Biochemist: The target is a sigma-70 family RNA polymerase sigma factor from Paenibacillus, possibly a single domain of it: MNLEQLWDEYHEHVRYFVLHKTNHHTDTEDIVQMTFMKAYEGMARLQDEEKRRAWIFQIARNSIIDHFRKEKKTEILPDNVNIAREEPVADCN

The starting nanobody, numbered sequentially along its chain, is: QVQLVESGGGLVQPGRSLRLSCAASGYPLRFFYTAWYRQAPGKQRELVASISGLGRTEYADSVKGRFTISRDNGKNTVYLQMNSLKPEDTAVYYCNVGKGYYWGQGTQVTVSS

Predicted starting complex, target first:
Amino acid sequence: MNLEQLWDEYHEHVRYFVLHKTNHHTDTEDIVQMTFMKAYEGMARLQDEEKRRAWIFQIARNSIIDHFRKEKKTEILPDNVNIAREEPVADCN
Amino acid sequence: QVQLVESGGGLVQPGRSLRLSCAASGYPLRFFYTAWYRQAPGKQRELVASISGLGRTEYADSVKGRFTISRDNGKNTVYLQMNSLKPEDTAVYYCNVGKGYYWGQGTQVTVSS
């Protein structure tokens, strides 16, 4: 699977998830772009296609957290961002 | 691997045109923000033009009406058409994808008599 196929299959679901978590359209666009860039970089480690959805959503969750941390001294995550950062597992067992 | 290959820079006389290209491999540009930045010696890197994943364009005031950013999804390439070049356009021009996530190595544009 290449990045275009990954985008076509998951983009709308990831965007909806991120928008629901952040409630900010501008932040959502940036986070979704980061999610798919990271997914592209990690695709070589993905062994199990059945776990691809969980894997991409873990990247999305981490990208939400990383986005607000990279704002440097955003002291508080938005109230509707209530997830913990976890490392994505390419073979989510 | 994502690779960005910039081309089209060079030395030209004032009033002439150049077209810069940023070709991406392994990374479909049509989904993502892409921009041209430039940096002259002793100055900060500045945004020149950008195109969003949806095709919305923005330009620095200093280049409006002279420069045009465009994207060819079939060739996975973003262009900067630079018309009516002036000496103050002299800089290294950088292709950027993902609002700072990927950068090209830059291409020199020199506008001089």

Structural biologist: All structures and binding changes here are computed predictions, unconfirmed by measurement.

Biochemist: Is there any binding penalty from histidine in place of the binder's Arg30 and leucine in place of Phe31, both in CDR1, with serine in place of Leu54 in CDR2?

Structural biologist: None is predicted, and no bonus either. Arg30's salt bridge to target Glu4 dwindles to a graze. Leu31 loses Glu4, keeps target Trp7 and makes a backbone hydrogen bond to target Gln33. Ser54 only brushes target Glu29. The salt bridge seems dispensable in this combination.

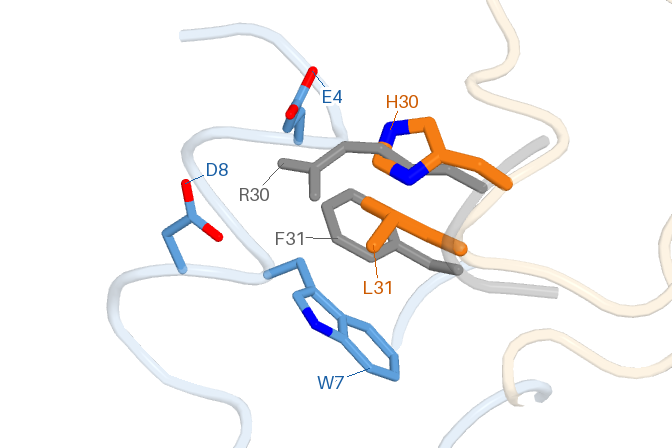
Leu31 and His30 near target Glu4, Trp7 and Asp8, with old side chains gray, new ones orange and target residues blue. Dashes in these pictures mark polar contacts in a single prediction; the discussion ignores those that don't recur across predictions.

Biochemist: With tyrosine in place of Phe31 and proline in place of Tyr33, does the binder hold on differently?

Structural biologist: Yes, it is predicted to lose hold. Phe31 normally rests against target Glu4 and Trp7, while Tyr33 skims target Gln33. The variant cannot be placed reliably. Proline lacks an amide hydrogen and restricts the backbone, which might distort CDR1, but neither substitution is isolated.

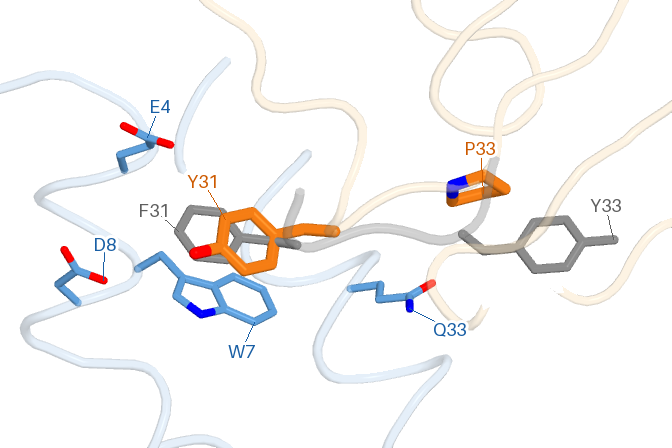
Tyr31 and Pro33 with target Glu4, Trp7 and Gln33.

Biochemist: In CDR3, do serine in place of Lys99 and lysine in place of Tyr101 make it stick better?

Structural biologist: No, predicted binding is worse. Lys99 forms a salt bridge with target Asp30, and Tyr101 lies against target Met34, Met37 and Glu41, hydrogen-bonding to the last. The new contacts are uncertain, but losing both a charge pair and a broad ring could explain the drop.

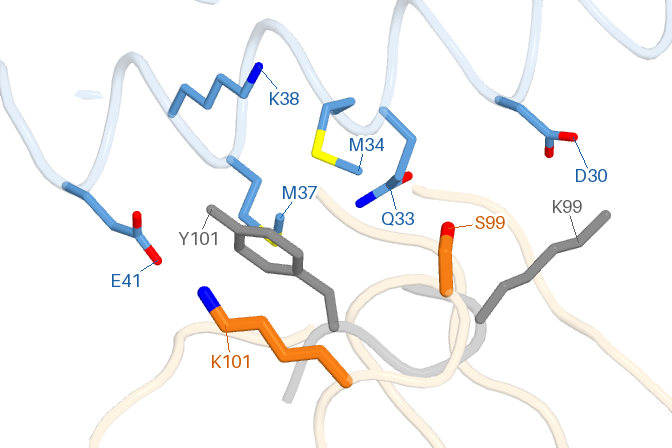
Lys101 and Ser99 with target Asp30, Met34, Met37 and Glu41.

Biochemist: What would you expect from threonine in place of Tyr27, leucine in place of Phe32 and leucine in place of Val97?

Structural biologist: Probably weaker binding. All three original residues touch target Met37. Tyr27 also meets target Leu3, and Phe32 nestles among target Leu3, Trp7, Gln33 and Phe36. No dependable arrangement emerges for the variant, though removing two CDR1 rings plausibly leaves this largely hydrophobic patch poorly covered.

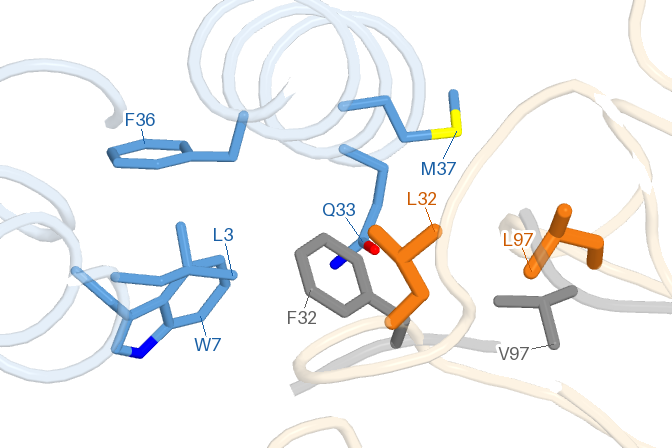
Leu32 and Leu97 with target Trp7, Phe36 and Met37.

Biochemist: Assume tyrosine in place of Phe32 and histidine in place of Lys99. Is binding predicted to drop?

Structural biologist: Yes, it is, and the docking becomes unclear. Tyrosine may push a hydroxyl into Phe32's greasy surroundings, while histidine, shorter and mostly neutral, is a poor replacement for lysine opposite target Asp30. Either could be responsible.

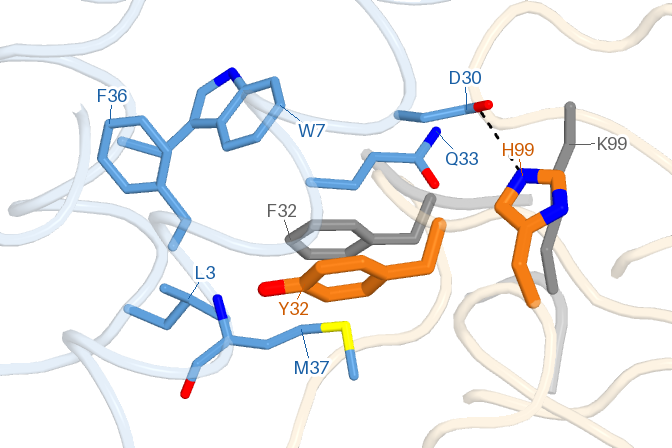
Tyr32 and His99 with target Trp7, Asp30, Phe36 and Met37.

Biochemist: Where does leucine in place of Gly26 stand relative to the working design, still our starting sequence?

Structural biologist: Level with it in the predictions. This CDR1 position hydrogen-bonds to target Tyr40 through its backbone, which leucine does too. The added side chain apparently contributes little.

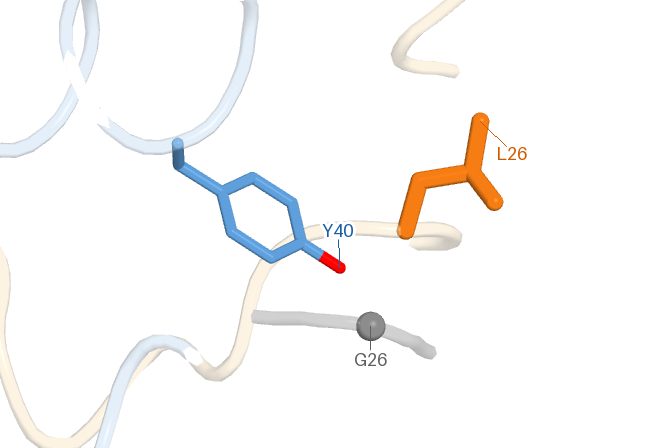
Leu26 beside target Tyr40.

Biochemist: Any penalty from tryptophan in place of Tyr33 together with leucine in place of Tyr102, in CDR3?

Structural biologist: Neither a penalty nor a bonus is predicted. Tyr102's contact with target Met37 and hydrogen bond to target Glu41 both disappear, while Trp33 gains a backbone hydrogen bond to target Gln33. These may offset each other, or both may matter little.

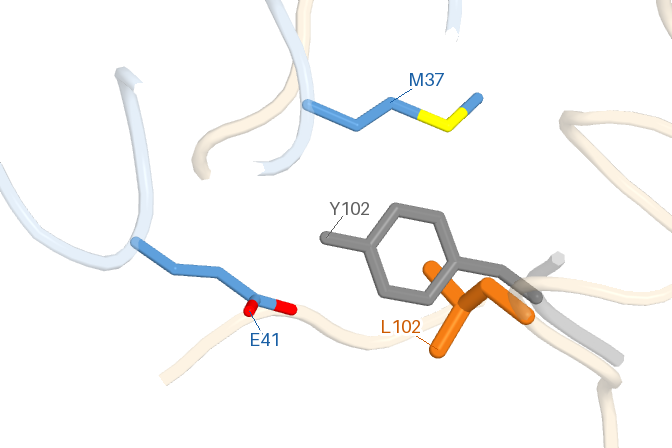
Leu102 with target Met37 and Glu41.

Biochemist: Does arginine in place of Phe31 change the binder's hold?

Structural biologist: Not really; the modelled hold is much the same. Arginine keeps the contact with target Trp7 and forms salt bridges with target Glu4 and Asp8. Exposed charge pairs often barely repay the cost of shedding water, which may be why they bring no gain.

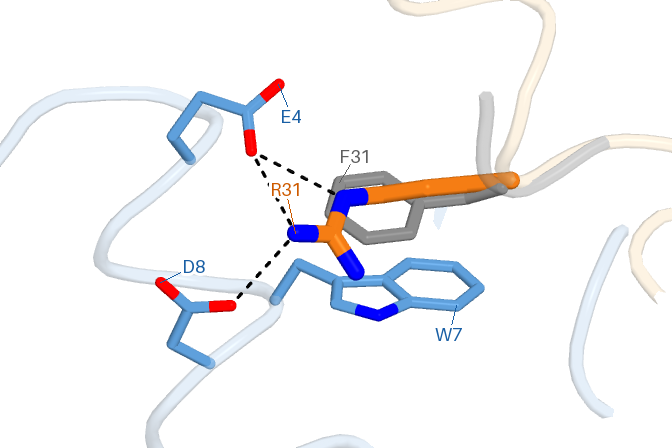
Arg31 with target Glu4, Trp7 and Asp8.

Biochemist: Does aspartate in place of Gly98, in CDR3, make it stick better?

Structural biologist: No, computed binding worsens. Gly98 sits just within reach of target Gln33 and Met37. The variant's position is unresolved, but a charged side chain may not fit there, or the loop may need glycine's flexibility.

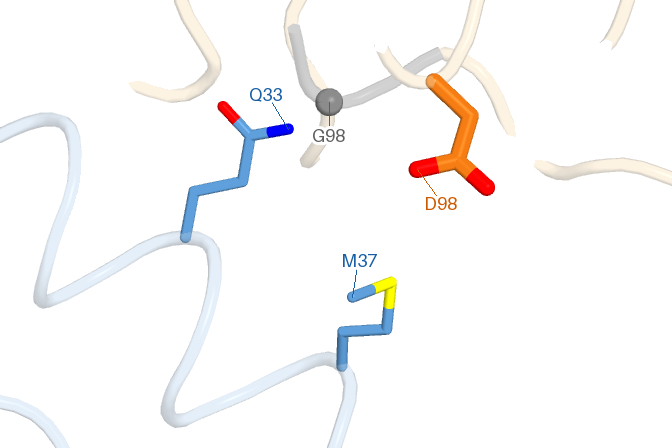
Asp98 with target Gln33 and Met37.

Biochemist: What should asparagine in place of Tyr33 do to binding strength?

Structural biologist: Probably nothing. Where tyrosine only skims target Gln33, asparagine settles against it and makes hydrogen bonds, including one through the backbone. The two amides suit each other, yet the extra contacts bring no predicted advantage.

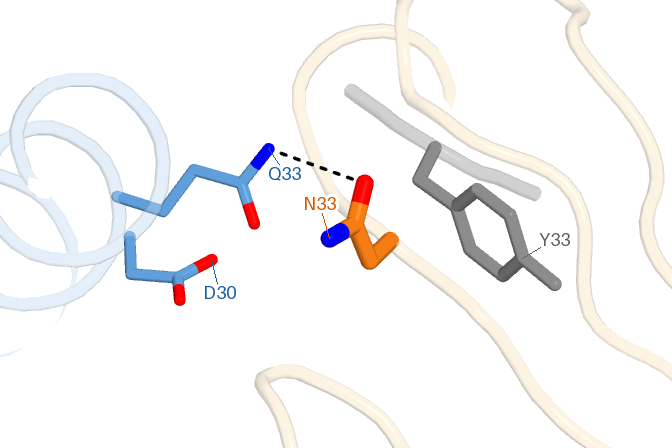
Asn33 with target Asp30 and Gln33.

Biochemist: Take leucine in place of Gly26, tryptophan in place of Tyr27 and phenylalanine in place of Tyr33. Does predicted binding fall?

Structural biologist: No, it stays level. Trp27 keeps target Leu3 and Met37 and reaches target Tyr40, while position 26 loses its hydrogen bond to that tyrosine. Phe33 makes a backbone hydrogen bond to target Gln33. A larger ring seems tolerable at 27.

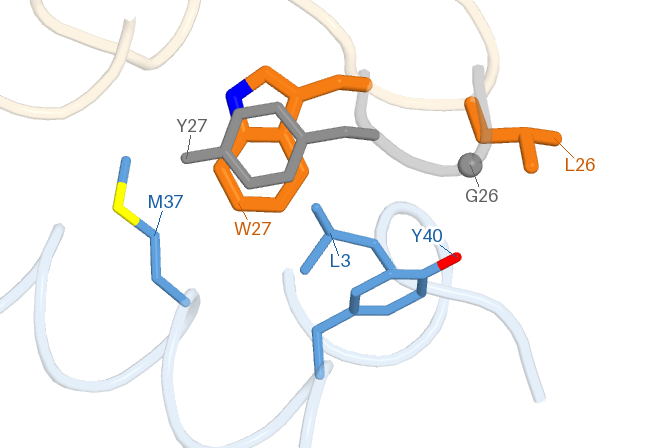
Trp27 and Leu26 with target Leu3, Met37 and Tyr40.

Biochemist: Where does tryptophan in place of Tyr101 stand against the working design?

Structural biologist: About level by prediction, though its placement is doubtful. Another broad ring might cover target Met34 and Met37, but I cannot say whether anything replaces tyrosine's hydrogen bond to target Glu41.

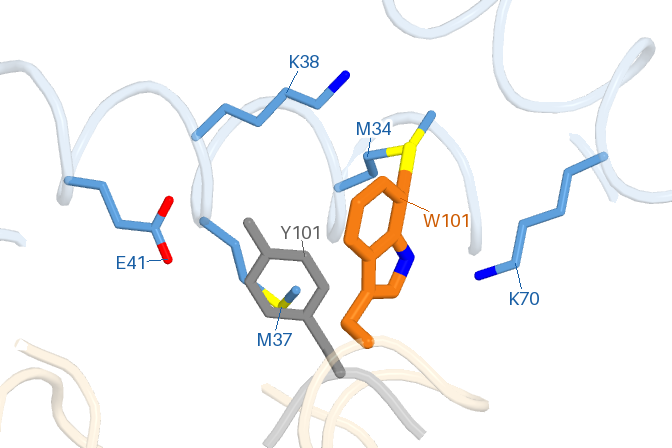
Trp101 with target Met34, Met37 and Glu41.

Biochemist: Any penalty from asparagine in place of Tyr27, methionine in place of Phe31 and leucine in place of Phe32?

Structural biologist: Yes, a predicted penalty, with no trustworthy binding geometry. This strips three CDR1 rings from the surface around target Leu3, Trp7 and Met37. Position 31 has already accepted non-aromatic residues, so I suspect 27 or 32 more.

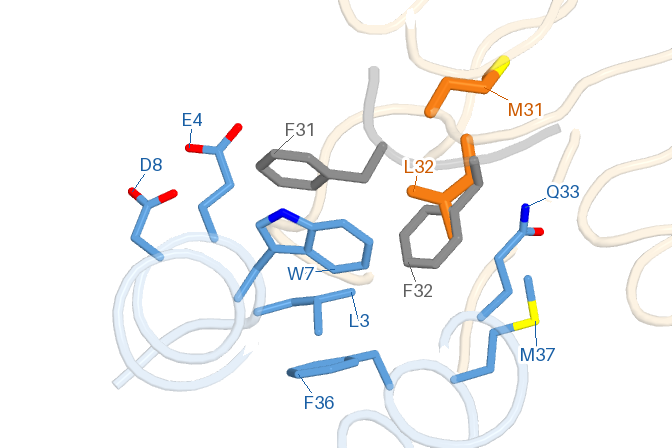
Leu32 and Met31, laid onto the earlier design's pose, with target Leu3, Trp7, Phe36 and Met37.

Biochemist: With phenylalanine in place of Tyr27, does it hold on any differently?

Structural biologist: Yes, it is predicted to hold better, and this becomes the working design. The ring keeps target Met37 and trades target Leu3 for Tyr40. Dropping the hydroxyl may suit these hydrophobic neighbours. Reaching Tyr40 is an incomplete explanation, since Trp27 also reaches it in a variant that shows no gain.

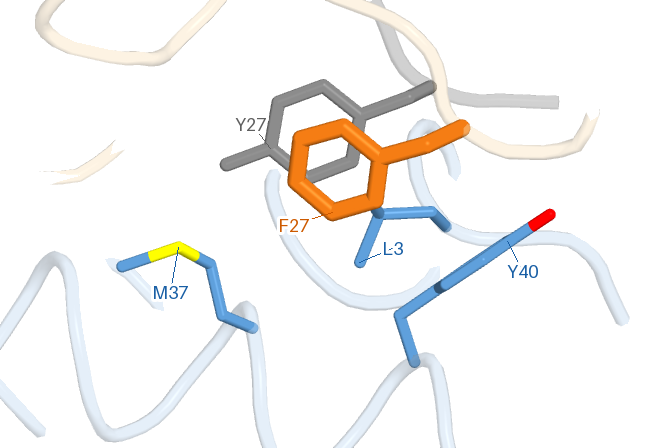
Phe27 with target Leu3, Met37 and Tyr40.

Biochemist: On that background, does glycine in place of Tyr101 improve binding?

Structural biologist: No, predicted binding is worse. Tyrosine's packing against target Met37 and Glu41 and its hydrogen bond to Glu41 vanish, leaving only a faint touch on Met37. This single substitution suggests the position needs a substantial side chain.

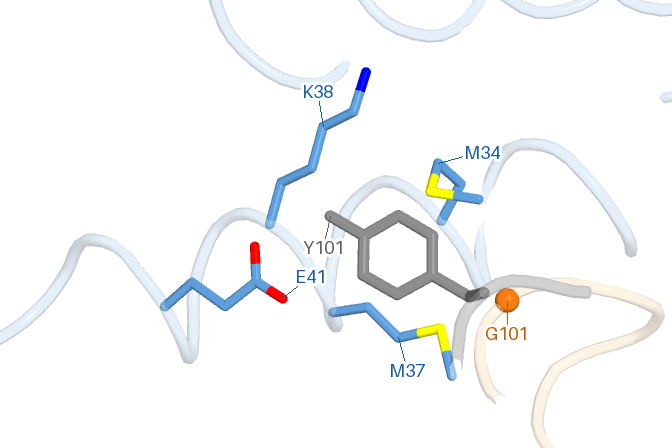
Gly101 with target Met34, Met37 and Glu41.

Biochemist: What do you expect from histidine in place of Phe31 with leucine in place of Tyr102?

Structural biologist: Probably stronger binding, and both substitutions join the working design. His31 still lies against target Trp7 and keeps the backbone bond to target Gln33, while adding hydrogen bonds to target Glu4 and Trp7. A small polar ring seems suited to this partly aromatic, partly acidic spot. Leu102 keeps target Met37 but gives up the hydrogen bond to target Glu41. Elsewhere, binder Val2 gains target Tyr40 and Glu41, binder Pro28 gains target Glu4, and binder Phe32 loses target Leu3. Neither substitution can take sole credit.

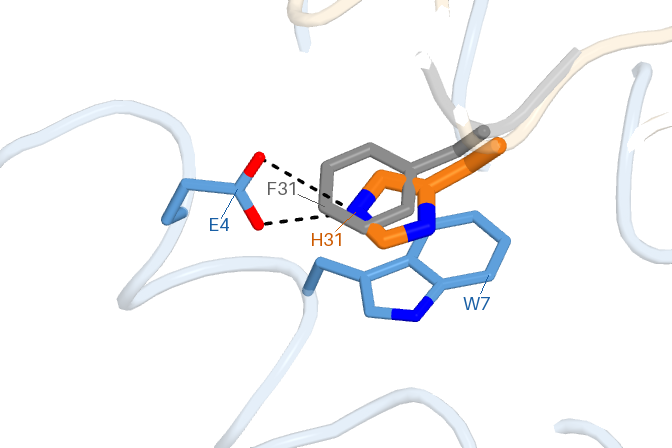
His31 with target Glu4 and Trp7.

Biochemist: Assume tyrosine in place of Phe27, proline in place of Tyr33 and tyrosine in place of Leu102. Is a drop predicted?

Structural biologist: Yes, a large one. Tyr27 keeps target Met37 and Tyr40, and Tyr102 regains its hydrogen bond to target Glu41. However, Pro33 and His31 lack the earlier backbone bonds to target Gln33, although Gly98 gains one. Binder Val2 also loses target Glu41, and Tyr101 loses target Lys38. Proline may disturb the loop, but undoing the favorable substitution at 27 probably contributes too.

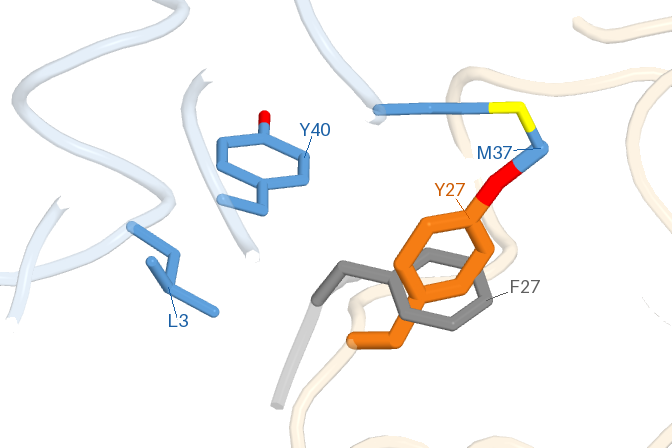
Tyr27 with target Leu3, Met37 and Tyr40.

Biochemist: Where do tyrosine in place of Phe27, tyrosine in place of Phe32 and histidine in place of Lys99 leave us?

Structural biologist: Far behind the working design in the predictions, with no clear docking. Both phenylalanines normally contact target Met37 and Tyr40, and Lys99 pairs with target Asp30. The variant combines an already unfavorable pair with the reversal at 27, so added hydroxyls and lost charge may both hurt.

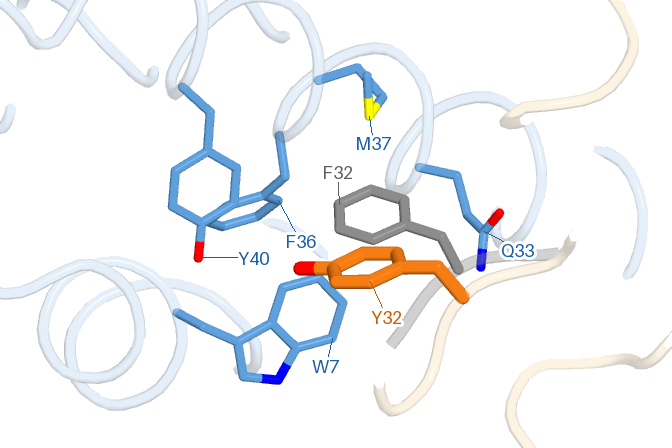
Tyr32, laid onto the earlier design's pose, with target Trp7, Phe36, Met37 and Tyr40.

Biochemist: Any penalty from aspartate in place of Tyr33, valine in place of Thr34 and lysine in place of Leu54?

Structural biologist: None; a bonus is predicted, and all three are kept. Asp33 retains the backbone bond to target Gln33 and adds another hydrogen bond and closer packing, despite sitting near the like charge of target Asp30. Positions 34 and 54 make no lasting target contact before or after. Asn33 makes similar contacts without a gain, so the contacts alone do not explain this result.

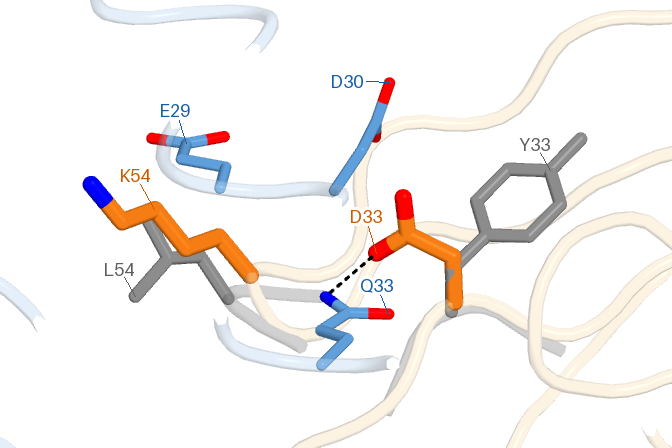
Asp33 and Lys54 with target Glu29, Asp30 and Gln33.

Biochemist: Which design is best overall?

Structural biologist: That last variant, carrying Phe27, His31, Asp33, Val34, Lys54 and Leu102. Its predicted binding is far better than the start's, with moderate confidence in the interface. Its sequence is: QVQLVESGGGLVQPGRSLRLSCAASGFPLRHFDVAWYRQAPGKQRELVASISGKGRTEYADSVKGRFTISRDNGKNTVYLQMNSLKPEDTAVYYCNVGKGYLWGQGTQVTVSS

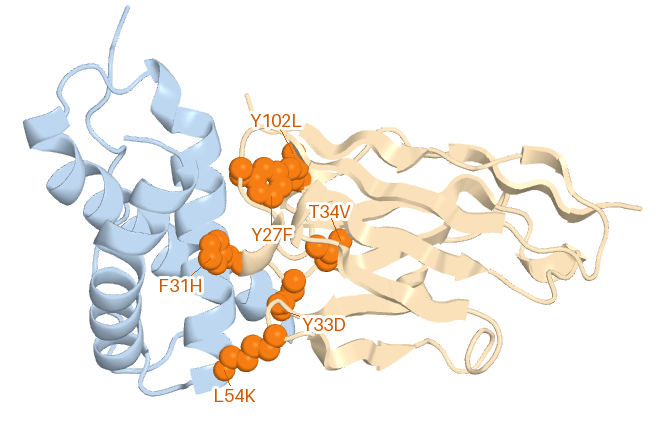
The whole final complex, with the target pale blue, the binder pale orange and side chains that differ from the start as orange spheres.

Biochemist: What does this target want from a binder?

Structural biologist: The predictions favor hydrophobic coverage of its helical surface around Met37, Phe36, Tyr40 and Trp7, with polar partners at the edges. Binder Phe27 and Phe32 supply rings, supported by Val2, Pro28, Val97 and Leu102. Position 101 favors a large aromatic, with tyrosine also bonding to target Glu41. Lys99 pairs with target Asp30, and Arg30 with target Glu4, though the latter seems less important. Position 31 is tolerant, and the best design uses histidine against target Glu4 and Trp7. Position 33 accepts varied side chains while bonding through its backbone to target Gln33.

The predictions argue against aspartate at 98, glycine at 101 and the hydroxyl of tyrosine at 27. Proline at 33, small polar residues at 27, and replacements for Phe32 or Lys99 also look worth avoiding, although that evidence comes only from combined substitutions.